# Mutating a minibinder against dephospho-CoA kinase

The starting design is a 63-residue minibinder with two helices joined by a loop. Its first helix lays nonpolar side chains across a largely helical surface of dephospho-CoA kinase from an Omnitrophica bacterium, and its second helix supplies a row of aromatic rings.

Target sequence: MKKKIIIGITGGLATGKTTVADMFAGRGAVKIDADEIAHGLLKEDGEIRRKVIDIFGDDILTDGGIDRRKLAGKVFFDREKMDSLCRVLHPAIIRSVKEQAGRIPERIVVVDAPLLVETRLHDYVDIVVVVTAGEKTQLRRATDRGISEEEAGNIIDKQMPLPEKAKFADYIIDSDMDMRAVKEGVDRIWKKI

Starting binder sequence: KLSPEEIKKRMEELKKYRKQFNFLLWVLGGIDDNINEDNEPMFKEPNKYYDEYMKKEEDFLKQ

The predicted pose of the binder on its target:
Amino acid sequence: MKKKIIIGITGGLATGKTTVADMFAGRGAVKIDADEIAHGLLKEDGEIRRKVIDIFGDDILTDGGIDRRKLAGKVFFDREKMDSLCRVLHPAIIRSVKEQAGRIPERIVVVDAPLLVETRLHDYVDIVVVVTAGEKTQLRRATDRGISEEEAGNIIDKQMPLPEKAKFADYIIDSDMDMRAVKEGVDRIWKKI
Amino acid sequence: KLSPEEIKKRMEELKKYRKQFNFLLWVLGGIDDNINEDNEPMFKEPNKYYDEYMKKEEDFLKQ
């Protein structure tokens, strides 16, 4: 019986990481949406919701649910409160990713996470794939999608620089290359797992 | 009054805080969404907001 493998796929704005994730999925991998897990945690996990309310109080609620803006306003730049919230949420997200992966019958699972490294999720996957592109390519692709250069720059600024992120990679796929080369890179990784 | 070396050390310790900031911004906001989910400064321009915080802390330590 082959061991389940979790592939973390990351990159930057418009580097083509979703296209690469879809290439793995086309070969039989199943995608887990880490952003959906993270954003749903406070709404859908009653135990986590109770812990957060117990720590931070009822003034973070709107209409009986946790108001992300109120929680953020209470927590950000208060070092103790940020640390307390991270100690609750980070293990819960890791647990949820691993539980979802374990329920999936397919052996290969792909986690598509633009902030895989910045959020330390990379420590909990088996293989890190970084999809790269030159900054000029990122900006061109983003503006082709209707994002202004200013907006694109702000999004890139939220992310670790690609050369630094690539240092965490087990594999790098350069999306500046043609699509055939990108597919061959995916195939090479697929054959080794 | 803290020495320049003590201020530098404290500011380096604050830089370790960036990973927690990035994680919580991801969970609480739509970091992977485009920039128009929320108009709050921390969600719209997170790097600028963080840099302003770091500057404010440095100024406080220099008092």

All structures and effects on binding come from prediction, so they are plausible estimates and not measurements. Each variant is compared with its parent, the best design up to that point. Mutations are always in the binder, and residues of the kinase are marked as the target's.

## 1. Positions 23, 26 and 42

Mutating phenylalanine 23 to methionine, tryptophan 26 to lysine and methionine 42 to tyrosine gives a large predicted loss. In the parent, Phe23 rests against target Leu89, His90 and Ile93, Trp26 covers target Ala34, Ile93 and Leu115 while hydrogen bonding to target Asp35, and Met42 touches target Phe76. The variant cannot be placed reliably. Exchanging broad rings for flexible chains, one of them charged, probably leaves this greasy surface poorly filled.

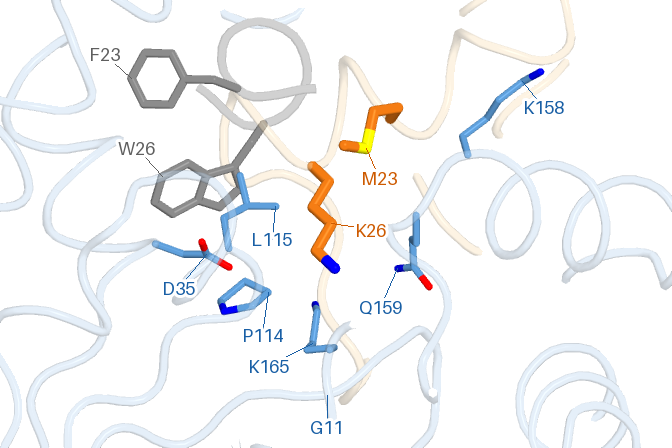
Tryptophan 26 to lysine and phenylalanine 23 to methionine near target Asp35, Pro114 and Leu115, with old side chains gray, new ones orange and target residues blue. Throughout, dashed lines are the polar contacts of just the one model drawn; the text counts only contacts that most of the models share.

## 2. Positions 20 and 49

Predicted binding is weaker with glutamine 20 to lysine and tyrosine 49 to histidine. Gln20 originally hydrogen bonds to target Asp83, and Tyr49 leans on target Phe77. Lysine should suit an acidic neighbor, but the variant's placement is uncertain and the contacts do not explain the loss.

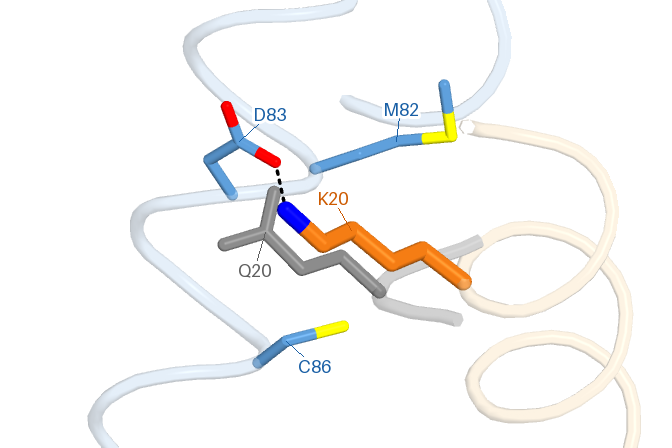
Glutamine 20 to lysine beside target Met82, Asp83 and Cys86.

## 3. Positions 21 and 24

Phenylalanine 21 to leucine with leucine 24 to aspartate is predicted to destabilize the complex greatly. Both parent residues meet target Phe76 and Met82, and Leu24 also reaches target Leu85 and Cys86. No dependable binding mode emerges. A likely cause is the cost of stripping water from a carboxylate in this nonpolar hollow, though the lost ring may also matter.

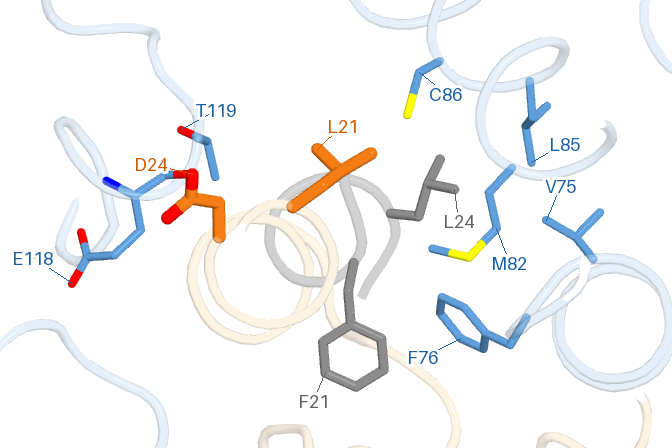
Leucine 24 to aspartate and phenylalanine 21 to leucine, overlaid on the parent's pose near target Phe76, Met82 and Leu85.

## 4. Positions 20 and 37

Glutamine 20 to lysine, now with glutamate 37 to lysine, is predicted to be harmless but no improvement, so the parent stays. Lys20 replaces the hydrogen bond to target Asp83 with a salt bridge, while position 37 gives up a marginal contact with target Arg69. Lysine alone therefore seems unlikely to account for variant 2.

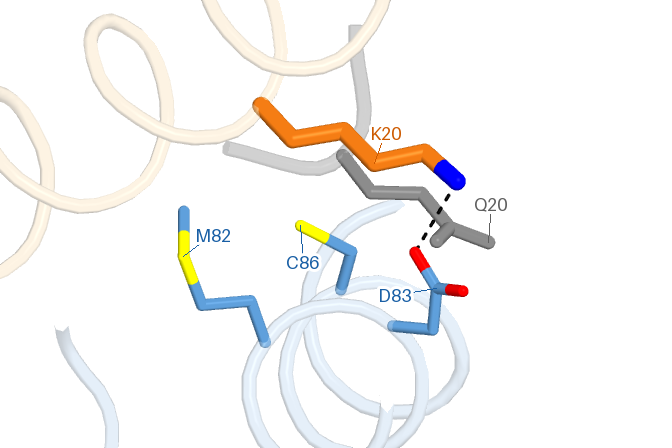
Glutamine 20 to lysine with target Asp83 and Cys86.

## 5. Positions 24 and 49

The calculation strongly disfavors leucine 24 to alanine with tyrosine 49 to threonine. The model finds no convincing fit. Alanine is too short to fill the space among target Phe76, Met82 and Leu85, and threonine offers target Phe77 no ring. With variant 3, this suggests that position 24 needs bulk as well as nonpolar character.

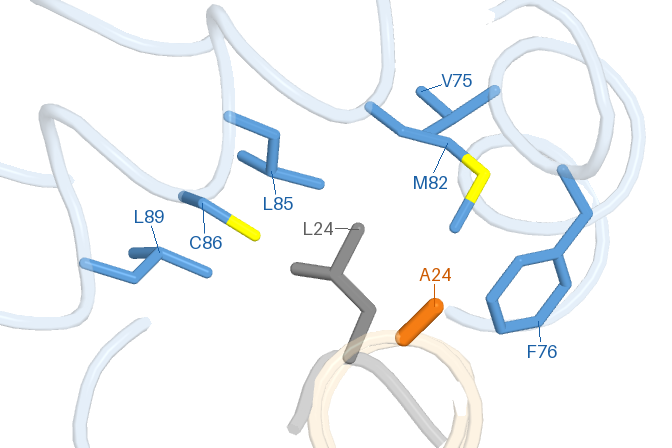
Leucine 24 to alanine, overlaid on the parent's pose among target Phe76, Met82 and Leu85.

## 6. Positions 21, 42 and 47

Combining phenylalanine 21 to serine, methionine 42 to isoleucine and asparagine 47 to leucine is predicted to be very harmful. Small, polar serine cannot cover target Phe76, Phe77 and Met82 as Phe21 does. Branched isoleucine may fit differently against target Phe76, and leucine cannot make the hydrogen bond from Asn47 to the backbone of target Asp157. The complex is too poorly defined to separate these effects.

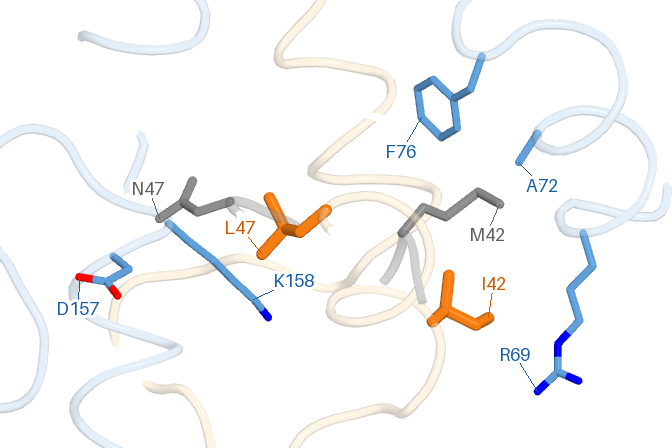
Asparagine 47 to leucine and methionine 42 to isoleucine, overlaid on the parent's pose near target Phe76, Asp157 and Lys158.

## 7. Positions 28, 50 and 53

A large predicted loss follows from leucine 28 to isoleucine, tyrosine 50 to lysine and tyrosine 53 to lysine. In the parent, Leu28 sits against target Leu71 and Ala72, and both tyrosines contact target Phe77. The variant has no trustworthy pose, plausibly because charged chains replace the rings around that phenylalanine, or because isoleucine branches too near the backbone.

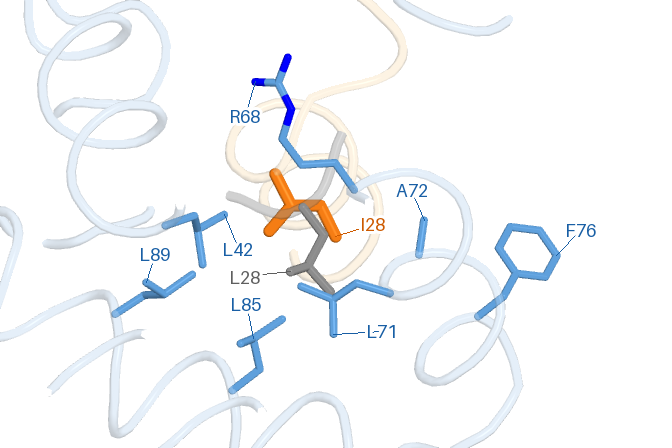
Leucine 28 to isoleucine near target Leu71, Ala72 and Phe76.

## 8. Positions 25, 47 and 49

Leucine 25 to methionine, asparagine 47 to phenylalanine and tyrosine 49 to histidine together yield a large predicted gain, and this variant becomes the parent. Phe47 gives up the hydrogen bond to target Asp157 and spreads over target Glu151, Asn154, Ile155 and Lys158, whose carbon-rich portions can support a ring. His49 keeps the contact with target Phe77, and Met25 only grazes the surface.

The binder also shifts. Lys16 pairs with target Asp83 and Arg18 hydrogen bonds to the backbone of target Asp157 and Gln159, while Phe21 leaves target Phe77. The benefit may owe as much to this new seating as to any one side chain.

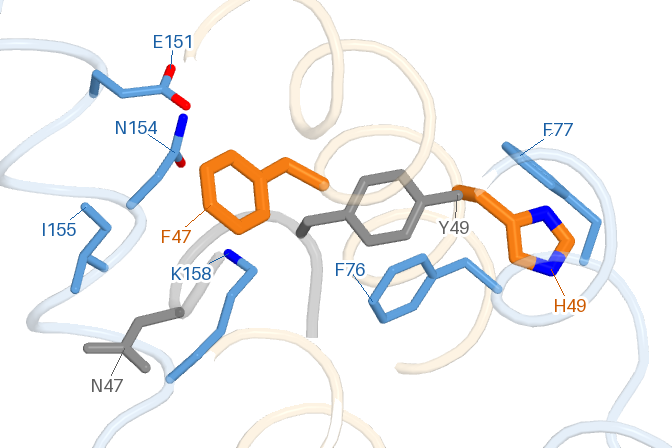
Asparagine 47 to phenylalanine and tyrosine 49 to histidine near target Phe77, Ile155 and Lys158, with the old binder overlaid on the new pose.

## 9. Positions 20 and 47

With glutamine 20 to aspartate and phenylalanine 47 back to asparagine, predicted binding is much weaker. Asp20 finds a salt bridge with target Arg120 but lies close to the like charge of target Asp83. Asn47 retains only target Lys158. The pose shifts, and the new bonds from Lys16 and Arg18 disappear. Both repulsion and reduced packing probably contribute.

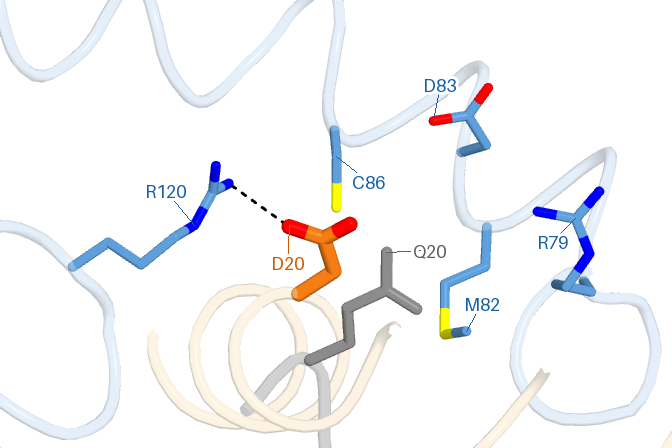
Glutamine 20 to aspartate near target Asp83 and Arg120.

## 10. Positions 13, 33 and 51

Glutamate 13 to phenylalanine, aspartate 33 to proline and aspartate 51 to asparagine are strongly disfavored by the calculation. Phe13 gains contact with target Phe77, Arg79 and Met82. However, position 33 loses its hydrogen bond to the backbone of target Ala14, and position 51 loses its salt bridge with target Lys158. The binder moves, perhaps because proline restricts the loop.

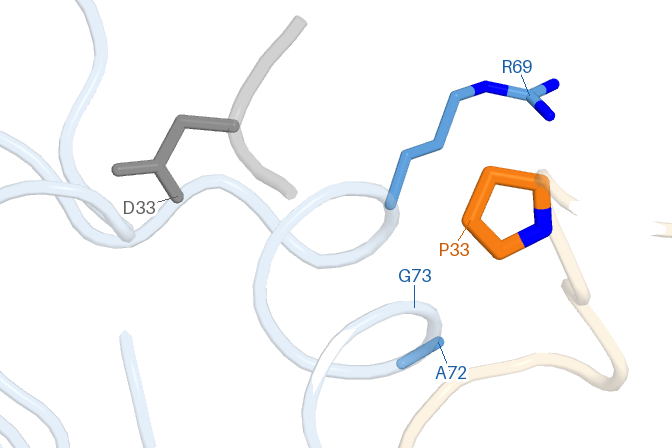
Aspartate 33 to proline with target Arg69, Ala72 and Gly73, the old binder overlaid on the new pose.

## 11. Positions 33 and 49

Aspartate 33 to threonine with histidine 49 to isoleucine is predicted to be harmful. Ile49 still meets target Phe77, but Thr33 lets go of target Ala14, and the binder loses hydrogen bonds to target Arg68, Arg69 and Gln159. Since proline also breaks the link to target Ala14, Asp33 may help anchor the loop.

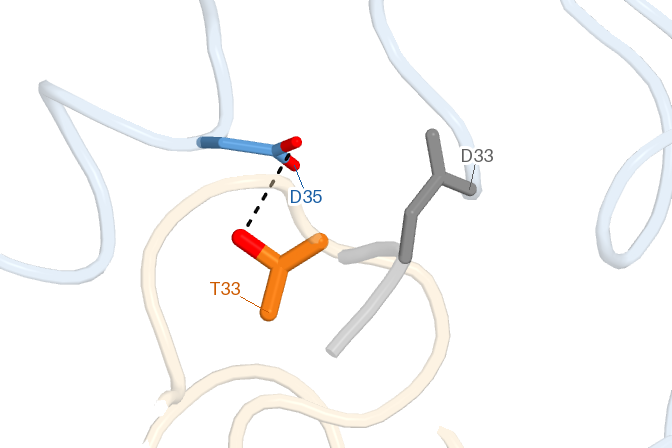
Aspartate 33 to threonine with target Asp35, the old binder overlaid on the new pose.

## 12. Positions 18, 23 and 47

The complex is predicted to be severely destabilized by arginine 18 to threonine, phenylalanine 23 to leucine and phenylalanine 47 to methionine. Threonine is likely too short to reach the target backbone that Arg18 binds. The other mutations remove rings from the patches around target Ile93 and Ile155. With the binder's position unresolved, no single cause stands out.

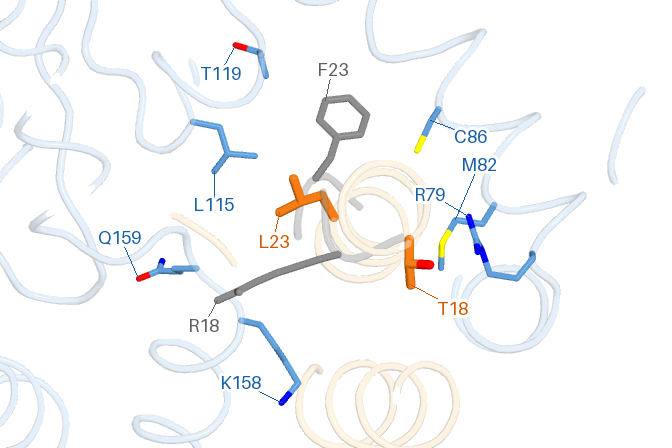
Phenylalanine 23 to leucine and arginine 18 to threonine, overlaid on the parent's pose near target Cys86, Leu115 and Gln159.

## 13. Positions 31 and 51

Isoleucine 31 to arginine and aspartate 51 to leucine leave predicted binding essentially unchanged and are not kept. Position 31, previously free of lasting contact, forms a salt bridge with target Asp35. Leu51 touches target Asn154, giving up both attraction to target Lys158 and repulsion from target Asp157. The trades appear to cancel.

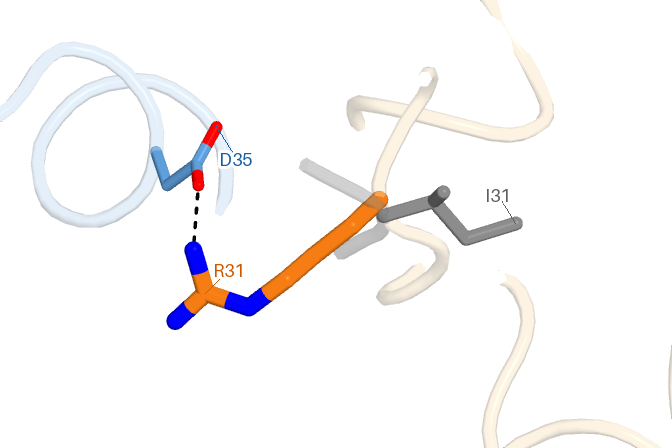
Isoleucine 31 to arginine beside target Asp35.

## 14. Positions 32 and 40

Aspartate 32 to alanine with glutamate 40 to leucine is predicted to be helpful, making this the new parent. The two acids had faced like charges, target Asp35 and Glu151 respectively. Ala32 now nestles against target Pro114, and its backbone hydrogen bonds to target Gln159. Leu40 loses a hydrogen bond to target Ser148 and only brushes the surface, while Asp33 gains a salt bridge with target Lys17. Relief of repulsion and a better seated loop probably outweigh the lost contacts.

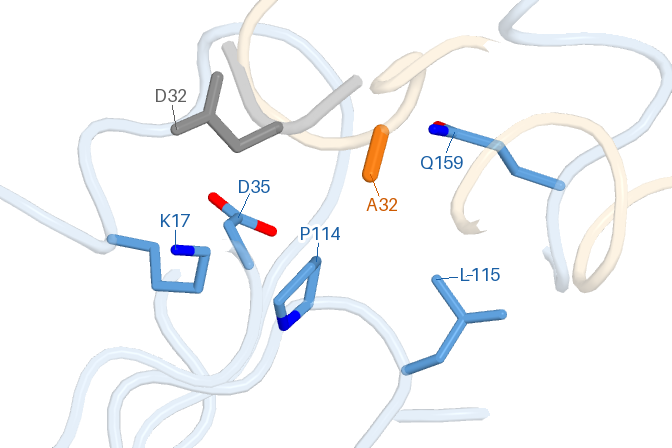
Aspartate 32 to alanine near target Asp35, Pro114 and Gln159.

## 15. Positions 7, 20 and 37

The calculation is indifferent to isoleucine 7 to valine, glutamine 20 to lysine and glutamate 37 to lysine, so the parent is retained. Position 7 stays off the interface, and Lys37 hydrogen bonds to the backbone of target Arg145. Lys20 pairs with target Asp83 as Lys16 loses that partner, suggesting that one salt bridge merely replaces another.

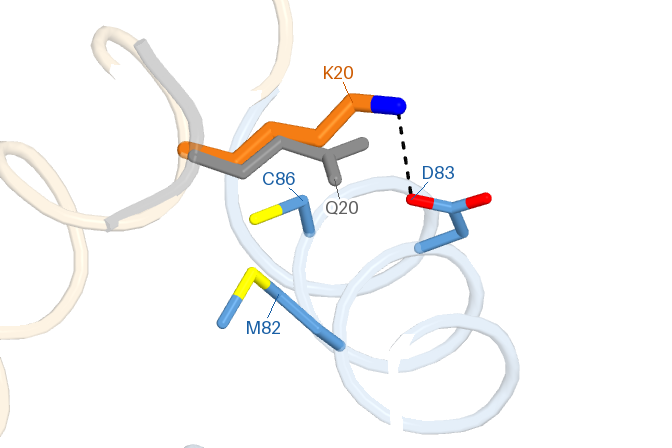
Glutamine 20 to lysine next to target Met82, Asp83 and Cys86.

## What the predictions favor

The best design is variant 14, which carries Met25, Ala32, Leu40, Phe47 and His49. Its interface is modelled with confidence, and its predicted binding is much stronger than that of the starting design.

Final binder sequence: KLSPEEIKKRMEELKKYRKQFNFLMWVLGGIADNINEDNLPMFKEPFKHYDEYMKKEEDFLKQ

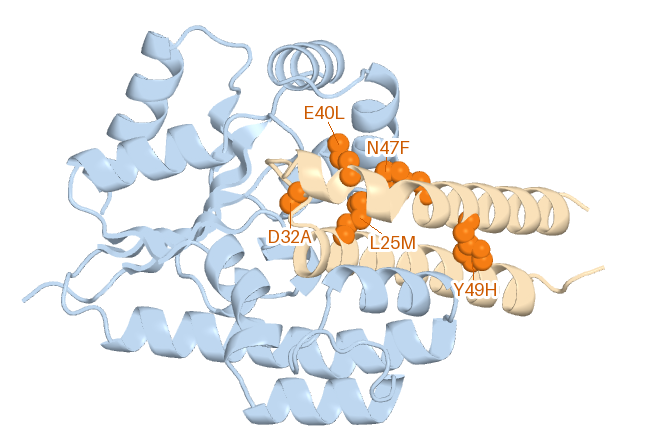
The final complex, with the target pale blue, the binder pale orange and side chains that differ from the start as orange spheres.

Because mutations come in groups, preferences at single positions are inferences. The predictions favor a bulky nonpolar core on the binder's first helix: Phe21 and Leu24 against target Phe76, Phe23 against target Leu89 and Ile93, and Trp26 between target Asp35 and Leu115. On the second helix, they favor a ring at position 47 beside target Asn154 and Lys158, and accept histidine at 49 against target Phe77.

At the edges, position 20 accepts glutamine or lysine opposite target Asp83, and the loop fares best with a small neutral residue at 32 and aspartate at 33, near target Ala14 and Lys17. The changes to avoid are shrinking or charging the core, stripping aromatic rings from the interface, and placing acids beside target Asp35, Asp83 or Glu151. Added salt bridges bring no predicted gain when other contacts are given up in exchange.